# Fitting an antibody Fv to a DUF2262 protein

The antibody covers a surface built mainly of β-strands on its target, a DUF2262 domain-containing protein from Bacteroidota. This face combines a hydrophobic patch with several acidic side chains, and is bordered by a polar loop and the end of the chain. All structures and binding outcomes here are computed predictions, and none has been measured.

Target sequence: MGIFGNLFGSKKLKTTDSDFGEIESFSTRGNDVGWQVNKRFLNCNIEILIAGNKDGISENQKRILLNALNNETEIKSESEKALKEPFENAEIEFVSIEEHFELKGISVGDEGFEMAFQEKEGQNNFFNVHFENNKQVGVSIDG

Starting antibody: VH: QVQLQQSDAELVKPGASVKISCKASGYNFKFYRIHWVKQKPEQGLEWIGYIIPFIGLAKYNEKFKGKATLTADKSSSTAYMQLNSLTSEDSAVYFCKMNSFDYWGQGTTLTVSS VL: DIVMTQSQKFMSTSLGNRVSVTCKASQNIGSFLAWFQQKPGQSPKTLIYSASNRHSGVPDRFTGSGSGTDFTLTINNVQSEDLAEYFCQQYYGYPRTFGGGTKLEIK

This is the structural model for those sequences.
Amino acid sequence: MGIFGNLFGSKKLKTTDSDFGEIESFSTRGNDVGWQVNKRFLNCNIEILIAGNKDGISENQKRILLNALNNETEIKSESEKALKEPFENAEIEFVSIEEHFELKGISVGDEGFEMAFQEKEGQNNFFNVHFENNKQVGVSIDG
Amino acid sequence: QVQLQQSDAELVKPGASVKISCKASGYNFKFYRIHWVKQKPEQGLEWIGYIIPFIGLAKYNEKFKGKATLTADKSSSTAYMQLNSLTSEDSAVYFCKMNSFDYWGQGTTLTVSS
Amino acid sequence: DIVMTQSQKFMSTSLGNRVSVTCKASQNIGSFLAWFQQKPGQSPKTLIYSASNRHSGVPDRFTGSGSGTDFTLTINNVQSEDLAEYFCQQYYGYPRTFGGGTKLEIK
Repeated sequence: MGIFGNLFGSKKLKTTDSDFGEIESFSTRGNDVGWQVNKRFLNCNIEILIAGNKDGISENQKRILLNALNNETEIKSESEKALKEPFENAEIEFVSIEEHFELKGISVGDEGFEMAFQEKEGQNNFFNVHFENNKQVGVSIDG
Repeated sequence: QVQLQQSDAELVKPGASVKISCKASGYNFKFYRIHWVKQKPEQGLEWIGYIIPFIGLAKYNEKFKGKATLTADKSSSTAYMQLNSLTSEDSAVYFCKMNSFDYWGQGTTLTVSS
Repeated sequence: DIVMTQSQKFMSTSLGNRVSVTCKASQNIGSFLAWFQQKPGQSPKTLIYSASNRHSGVPDRFTGSGSGTDFTLTINNVQSEDLAEYFCQQYYGYPRTFGGGTKLEIK
């Protein structure tokens, strides 16, 4: 290994959030800090990413996230509605979210959130379901 | 027809900043991640990061933190990458891409010279 | 970071031959691998995704194989238009990382 094999990792920021306890940054850029929270949701271990600042997660972002996490049945039903459509259009049987996908993460913004579902088989695509007010408003398929 | 159209080549001096645009058409821009990739002459490709236009969240390769800033304007269906404190090491071709449709922009050549 | 290694930087062949481009990942990435072709002066173009699935419009002489850490792009019946550089990319995790590329030359 050459003289550049010694890499300096970024120091991760940590802070305590009143609702999520100790949280850790995944990126920093001046006052903009991306925060990461690990949770179980939809029977998956997931990574939650939130675009906050050095003081933590905004109250509005916390409201959006908690409203999703505290209404799992609604979120699952809305996710299923969005995820079924590509299967039906391709005339492929949709069995269940659990059969076809593993939820990998949630990304939270100021107006809503995105859920990233990874296909278990087939083309290994990510299905990203977008939410406003706990209702799905669109889905995209990403590789 | 999906298309990613990038801004024209730039010639800039060291220490300056540049903002490269990537205008999308033919799909619902806000729901697809836009990735940015750097290619230096005769070298491989480096992933810079992505932005999720719907929520405005960007994720960066650690190597590019502080160098690159990714933004998106949903109303104009345009993603932007700003590069700061330019040096000769930033001279490269920069691509935007949309993974779900495997569409690449045509590339924007950045030349940083004194 | 997941390091993607293409050990052969240059390969030379004749029209009609078969060539294999290899790519090795520093950890198990399952089948989360894509192959790209880049012709001189052009943007990269997706050939293979999910290690072995041909992208739409890609001739069937391009095949991908492998899983885990060892991957191969095979080009059968090499044509003159296959003069290009070939890159692998993992999409198992972040940051996304690419192999260093393999330039295919035709004698």

Numbering is sequential along each chain. Antibody residues are marked HC (heavy chain) or LC (light chain), and unmarked numbered residues belong to the target. The starting antibody serves as the current lead until a variant betters it.

## 1. What happens with HC R33K and LC Y91L?

Predicted binding is greatly reduced. In the current lead, HC Arg33 in CDR-H1 forms a salt bridge with Glu114, while LC Tyr91 in CDR-L3 rests against Asn124 and Gly143. The variant cannot be placed reliably on the target, so its contacts offer no explanation.

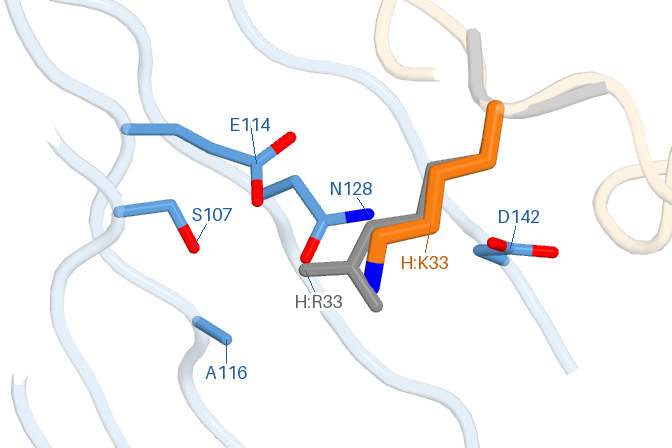
HC R33K is overlaid on the earlier pose near Glu114 and Asp142, with the old side chain gray, the new one orange and target residues blue. These views use one predicted model apiece and draw its polar contacts as dashes; the text counts only contacts that most of the models share.

## 2. How do HC F31M and HC F54R fare?

This variant is predicted to bind far more tightly and becomes the current lead. In CDR-H1, HC Met31 keeps the backbone hydrogen bonds to His130 and Ser140. In CDR-H2, HC Arg54 gives up some of phenylalanine's packing but forms a salt bridge with Glu132. A positive side chain plausibly suits this acidic neighborhood, although either substitution could contribute.

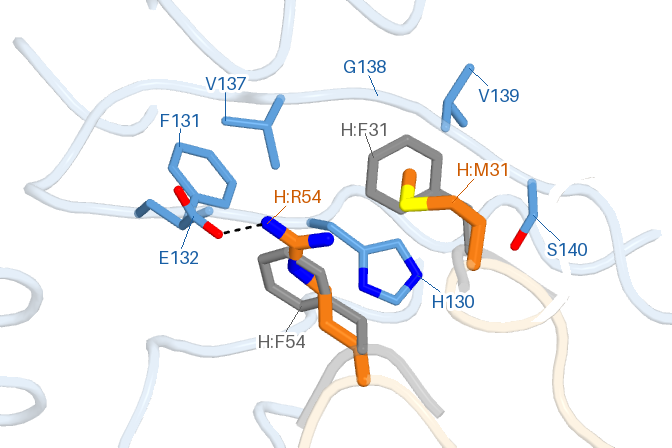
HC F54R and HC F31M are shown with His130, Glu132, Val137 and Ser140.

## 3. What follows from HC Y32Q and LC S31Y?

The calculation strongly disfavors the pair. HC Tyr32 in CDR-H1 lies against Ser140, which glutamine hardly reaches. In CDR-L1, the backbone hydrogen bond from LC Ser31 to Asn124 disappears with tyrosine, and LC Ser50 also loses its bond to Asn124. Both chains appear to loosen their hold.

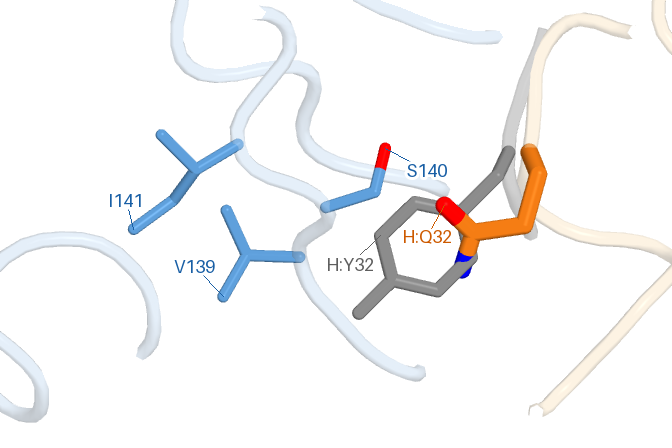
HC Y32Q is shown beside Val139, Ser140 and Ile141.

## 4. What do HC M31K and LC Y91L do together?

They bring a large predicted loss. HC Lys31 preserves the backbone bonds to His130 and Ser140 and adds a hydrogen bond to the Val139 backbone. LC Leu91 still meets Gly143, but lacks tyrosine's packing against Asn124 and its bond to the Gln123 backbone. A poorer fit to that polar loop may be responsible.

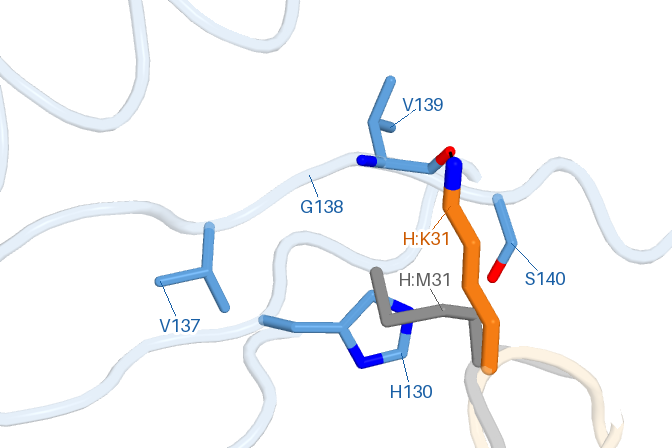
HC M31K is shown with His130, Val139 and Ser140.

## 5. How does the model respond to HC I55L and HC N99Y?

Predicted binding is improved, and both substitutions join the current lead. HC Leu55 in CDR-H2 stays against Ser107 and Gly109 while exchanging Val108 for Phe113. In CDR-H3, HC Tyr99 replaces a hydrogen bond to the Gly143 backbone with packing against Asp142 and Gly143, perhaps covering the target's chain end better. HC Arg54 also gains hydrogen bonds to His130 and the Glu111 backbone, so the benefit may be distributed.

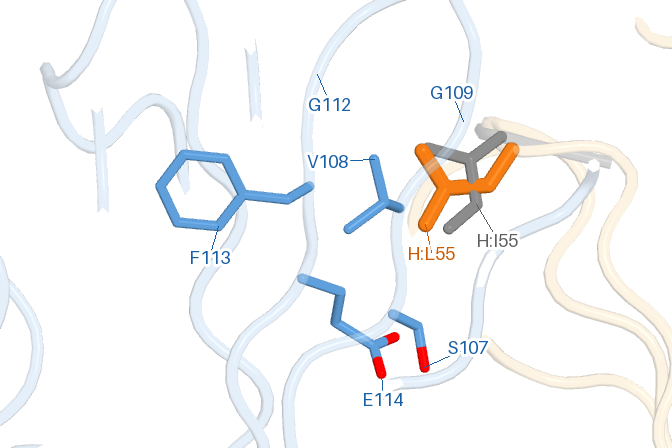
HC I55L is shown among Ser107, Val108, Gly109 and Phe113.

## 6. What comes of HC L57W and LC S50Q?

The modelled interaction gets much weaker. HC Leu57 in CDR-H2 sits on the hydrophobic patch of Phe26, Leu49, Ile50 and Ala51. Tryptophan keeps those contacts and reaches further, while LC Gln50 in CDR-L2 adds bonds to the polar loop's backbone.

These gains do not explain the result. The larger side chains may disturb their neighbors, since HC Lys59 loses its salt bridge with Glu47 and HC Arg54 its bond to Glu111.

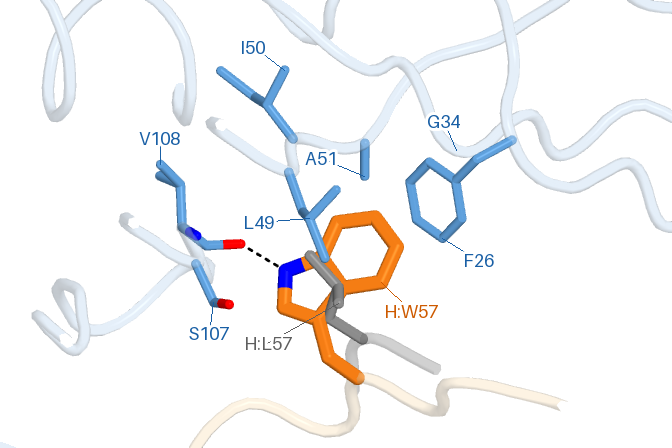
HC L57W is shown with Phe26, Leu49, Ile50 and Ala51.

## 7. What is the effect of HC H35K and LC Y49N?

The variant is predicted to bind far more weakly. HC His35 in CDR-H1 hydrogen-bonds to Asp142, and the framework residue LC Tyr49 both bonds to and lies against Gln123. Their replacements may fail to reproduce that geometry, but no dependable complex emerges to show it.

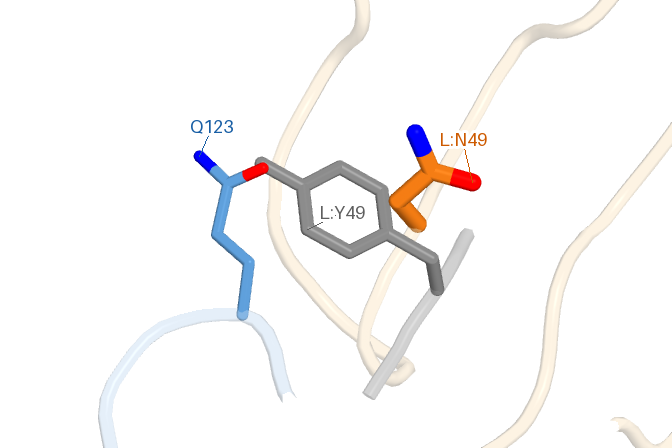
LC Y49N is shown beside Gln123.

## 8. Where do HC L55I and HC Y99D take the design?

Predicted binding is reduced. Back to isoleucine, HC position 55 touches Ser107 and Val108 but leaves Gly109 and Phe113. HC Asp99 loses tyrosine's contact with Gly143 and puts a negative charge near Asp142, making repulsion a likely contributor.

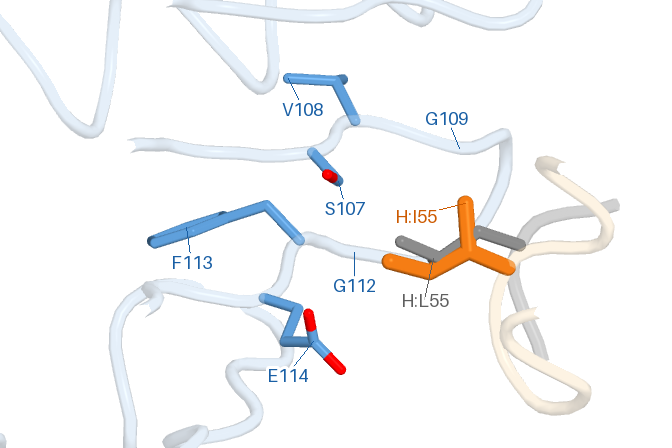
HC L55I is shown among Ser107, Val108, Gly109 and Phe113.

## 9. What about HC M31S with HC A58Y?

The result is a large predicted loss, with no trustworthy placement of the antibody. HC Met31 lies against His130, Val137 and Gly138, whereas HC Ala58 in CDR-H2 only grazes Phe26 and Ser27. Serine might provide too little packing or tyrosine too much bulk, but both ideas are conjecture.

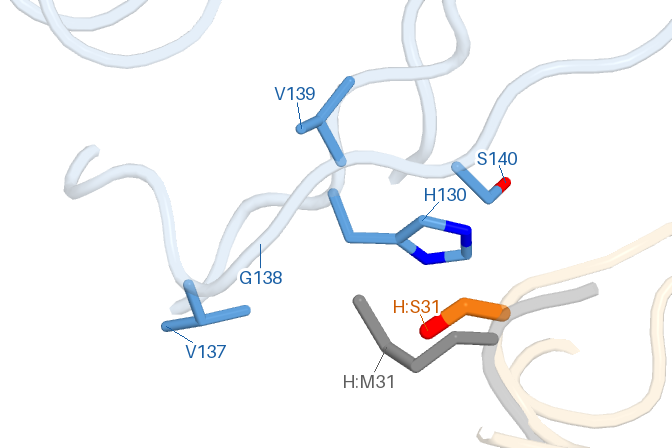
HC M31S is overlaid on the earlier pose near His130, Val137 and Gly138.

## 10. How do HC R33K and LC Y91L behave in the current lead?

Again the pair is strongly disfavored by the calculation, though this time there are contacts to inspect. HC Lys33 keeps the Glu114 salt bridge and adds one to Asp142, while HC His35 loses its bond to that aspartate. LC Leu91 gives up Asn124. The added charge pairing apparently cannot offset the disruption.

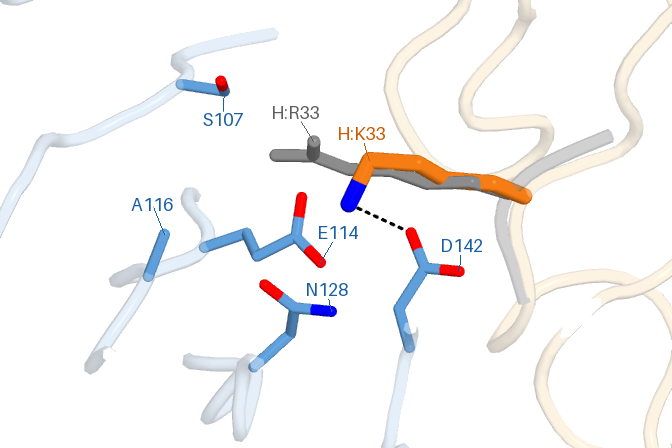
HC R33K is shown with Glu114 and Asp142.

## 11. What changes with HC H35N and LC Y91N?

The modelled interaction gets weaker. HC Asn35 scarcely reaches Asp142, histidine's hydrogen-bond partner. LC Asn91 only brushes Asn125 and Gly143, where tyrosine packs against Asn124 and Gly143. LC Ser31 and LC Ser50 also lose hydrogen bonds to Asn124, suggesting that the ring helps seat the polar loop.

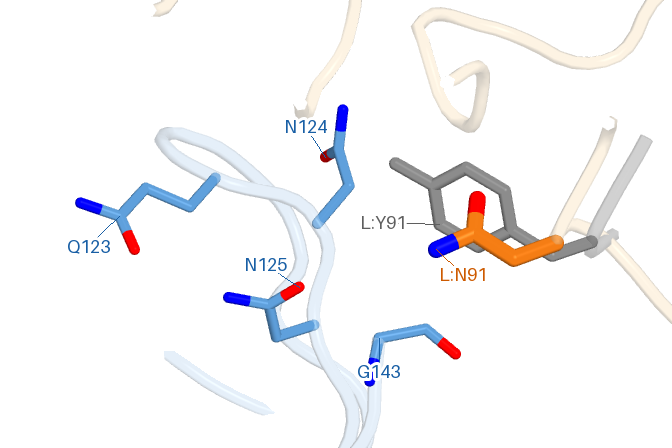
LC Y91N is shown with Asn124, Asn125 and Gly143.

## 12. How do HC R54K and HC L57R affect binding?

Predicted binding falls sharply, and the antibody sits differently. HC Lys54 pairs with Glu85 in place of arginine's bonds to Glu111, His130 and Phe131. HC Arg57 leaves leucine's hydrophobic patch for Glu132. The cost of burying a charge on that patch could drive the rearrangement.

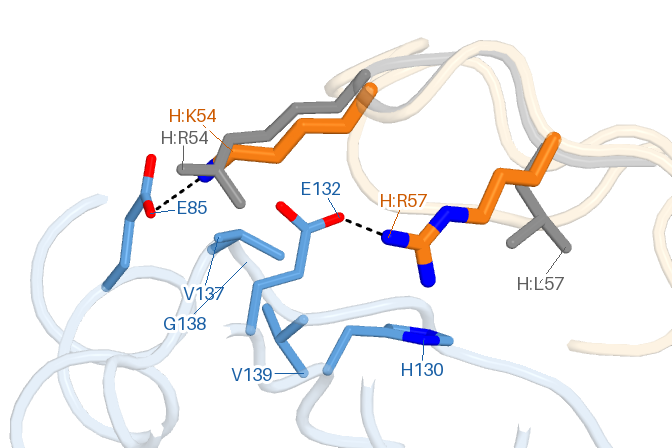
HC R54K and HC L57R are shown near Glu85, His130 and Glu132, with the old binder overlaid on the new pose.

## 13. What results from HC Y32L and LC S50N?

Much weaker binding is predicted. The current lead sets HC Tyr32 against Ser140, while LC Ser50 touches Gln123 and hydrogen-bonds to Asn124. The variant's position on the target is too uncertain to tell which contacts survive.

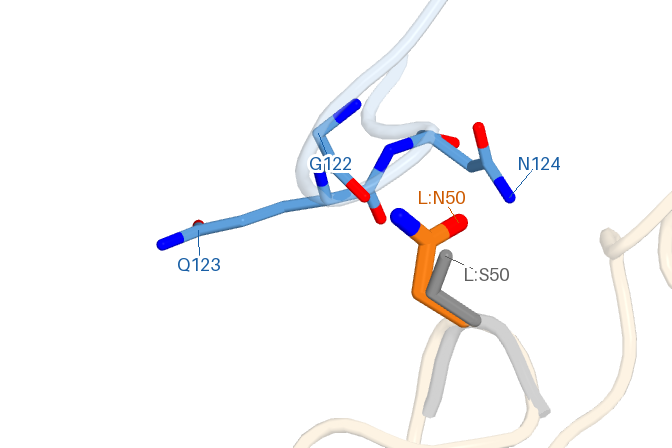
LC S50N is overlaid on the earlier pose beside Gly122, Gln123 and Asn124.

## 14. How does HC L55M combine with LC Y91D?

The calculation disfavors this variant by a wide margin. HC Met55 retains leucine's contacts and extends to Val108 and Gly112. LC Asp91, however, loses the packing against Asn124 and Gly143. A short, negative side chain is probably a poor replacement for a ring near the target's acidic end, though methionine's share is unknown.

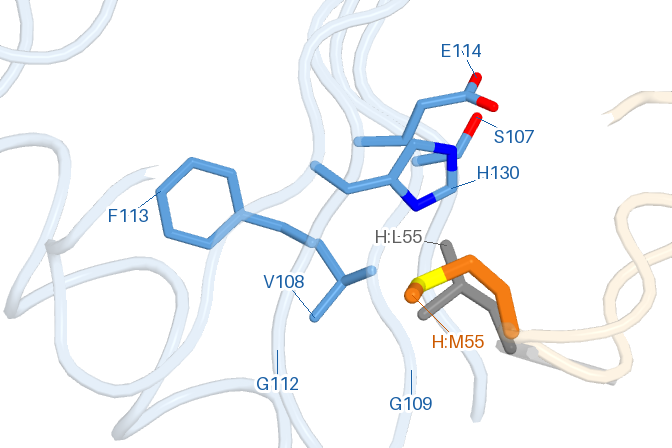
HC L55M is shown with Ser107, Val108, Gly112 and Phe113.

## 15. What do HC R33Y and HC Y99N bring?

They produce a large predicted loss. HC Tyr33 packs against and hydrogen-bonds to Glu114, but cannot balance its charge as arginine does. HC Asn99 trades packing on Asp142 for hydrogen bonds at the chain end, and HC Arg54 loses its bonds to Glu111 and His130. The new neutral contacts seem insufficient compensation.

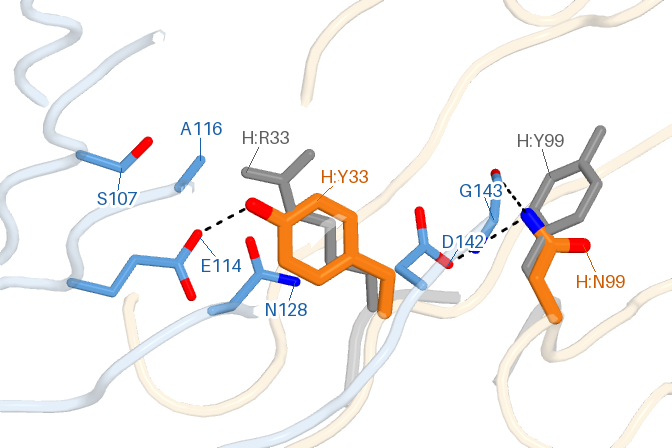
HC R33Y and HC Y99N are shown with Glu114, Asn128, Asp142 and Gly143.

## 16. What happens with HC R54G and LC F32Q?

The modelled interaction becomes far weaker. Lacking a side chain, HC Gly54 makes no lasting contact where arginine bonds to Glu111, His130 and Phe131. In CDR-L1, LC Gln32 keeps Asn124 but loses phenylalanine's contact with Gln118. Either loss could matter.

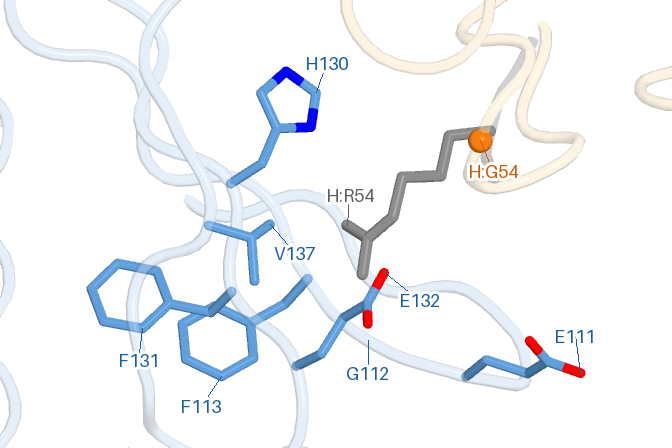
HC R54G is shown with Glu111, His130, Phe131 and Glu132.

## 17. How do HC R54F and HC Y99N compare with the current lead?

Restoring these starting residues greatly reduces predicted binding. HC Phe54 rests against Gly112, His130 and Glu132 but cannot supply arginine's hydrogen bonds. HC Asn99 bonds to the Gly143 backbone in place of tyrosine's packing, and HC Leu57 slips off Ile50 and Ala51. This fits the earlier gains without separating the two positions.

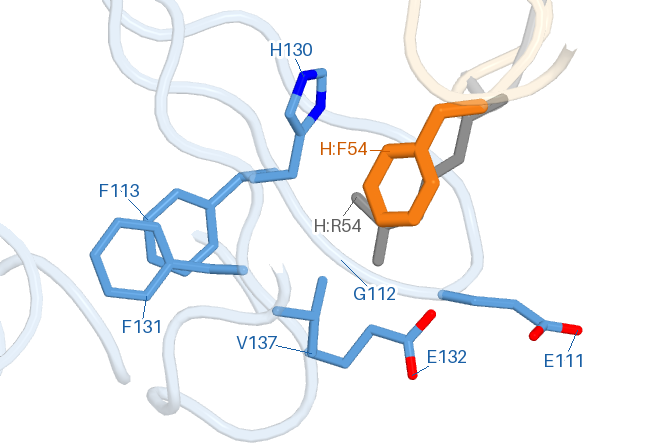
HC R54F is shown with Gly112, His130 and Glu132.

## What this target wants from a binder

The best design is variant 5, which carries HC F31M, F54R, I55L and N99Y with an unchanged light chain. Its complex is modelled with confidence, and it is predicted to bind far more tightly than the starting antibody.

Final antibody: VH: QVQLQQSDAELVKPGASVKISCKASGYNFKMYRIHWVKQKPEQGLEWIGYIIPRLGLAKYNEKFKGKATLTADKSSSTAYMQLNSLTSEDSAVYFCKMYSFDYWGQGTTLTVSS VL: DIVMTQSQKFMSTSLGNRVSVTCKASQNIGSFLAWFQQKPGQSPKTLIYSASNRHSGVPDRFTGSGSGTDFTLTINNVQSEDLAEYFCQQYYGYPRTFGGGTKLEIK

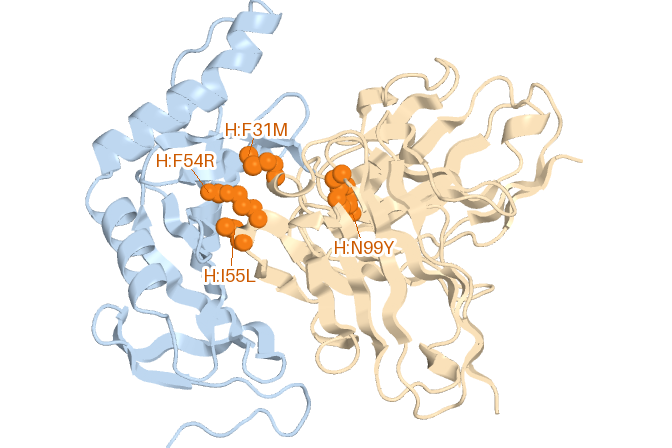
The whole final complex shows the target in pale blue and the binder in pale orange, with side chains that differ from the start as orange spheres.

Because substitutions come in pairs, preferences at single positions remain inferences. Facing the acidic strands, the predictions favor HC Arg33 against Glu114 and HC Arg54 as a hydrogen-bond donor to His130 and the nearby backbone. They favor medium-sized nonpolar side chains for packing: HC Met31 by His130, HC Leu55 by Phe113 and HC Leu57 on the patch around Phe26.

At the target's chain end, the favored arrangement uses the rings of HC Tyr32 and HC Tyr99, with HC His35 bonding to Asp142. Around Gln123 and Asn124, it combines aromatic LC Phe32, LC Tyr49 and LC Tyr91 with small, polar LC Ser31 and LC Ser50.

The predictions disfavor variants that remove these rings, put negative charge near Asp142, or bring extra bulk or charge to HC position 57. Added contacts alone are a poor guide, since several variants gain them while losing established ones and are still predicted to bind more weakly.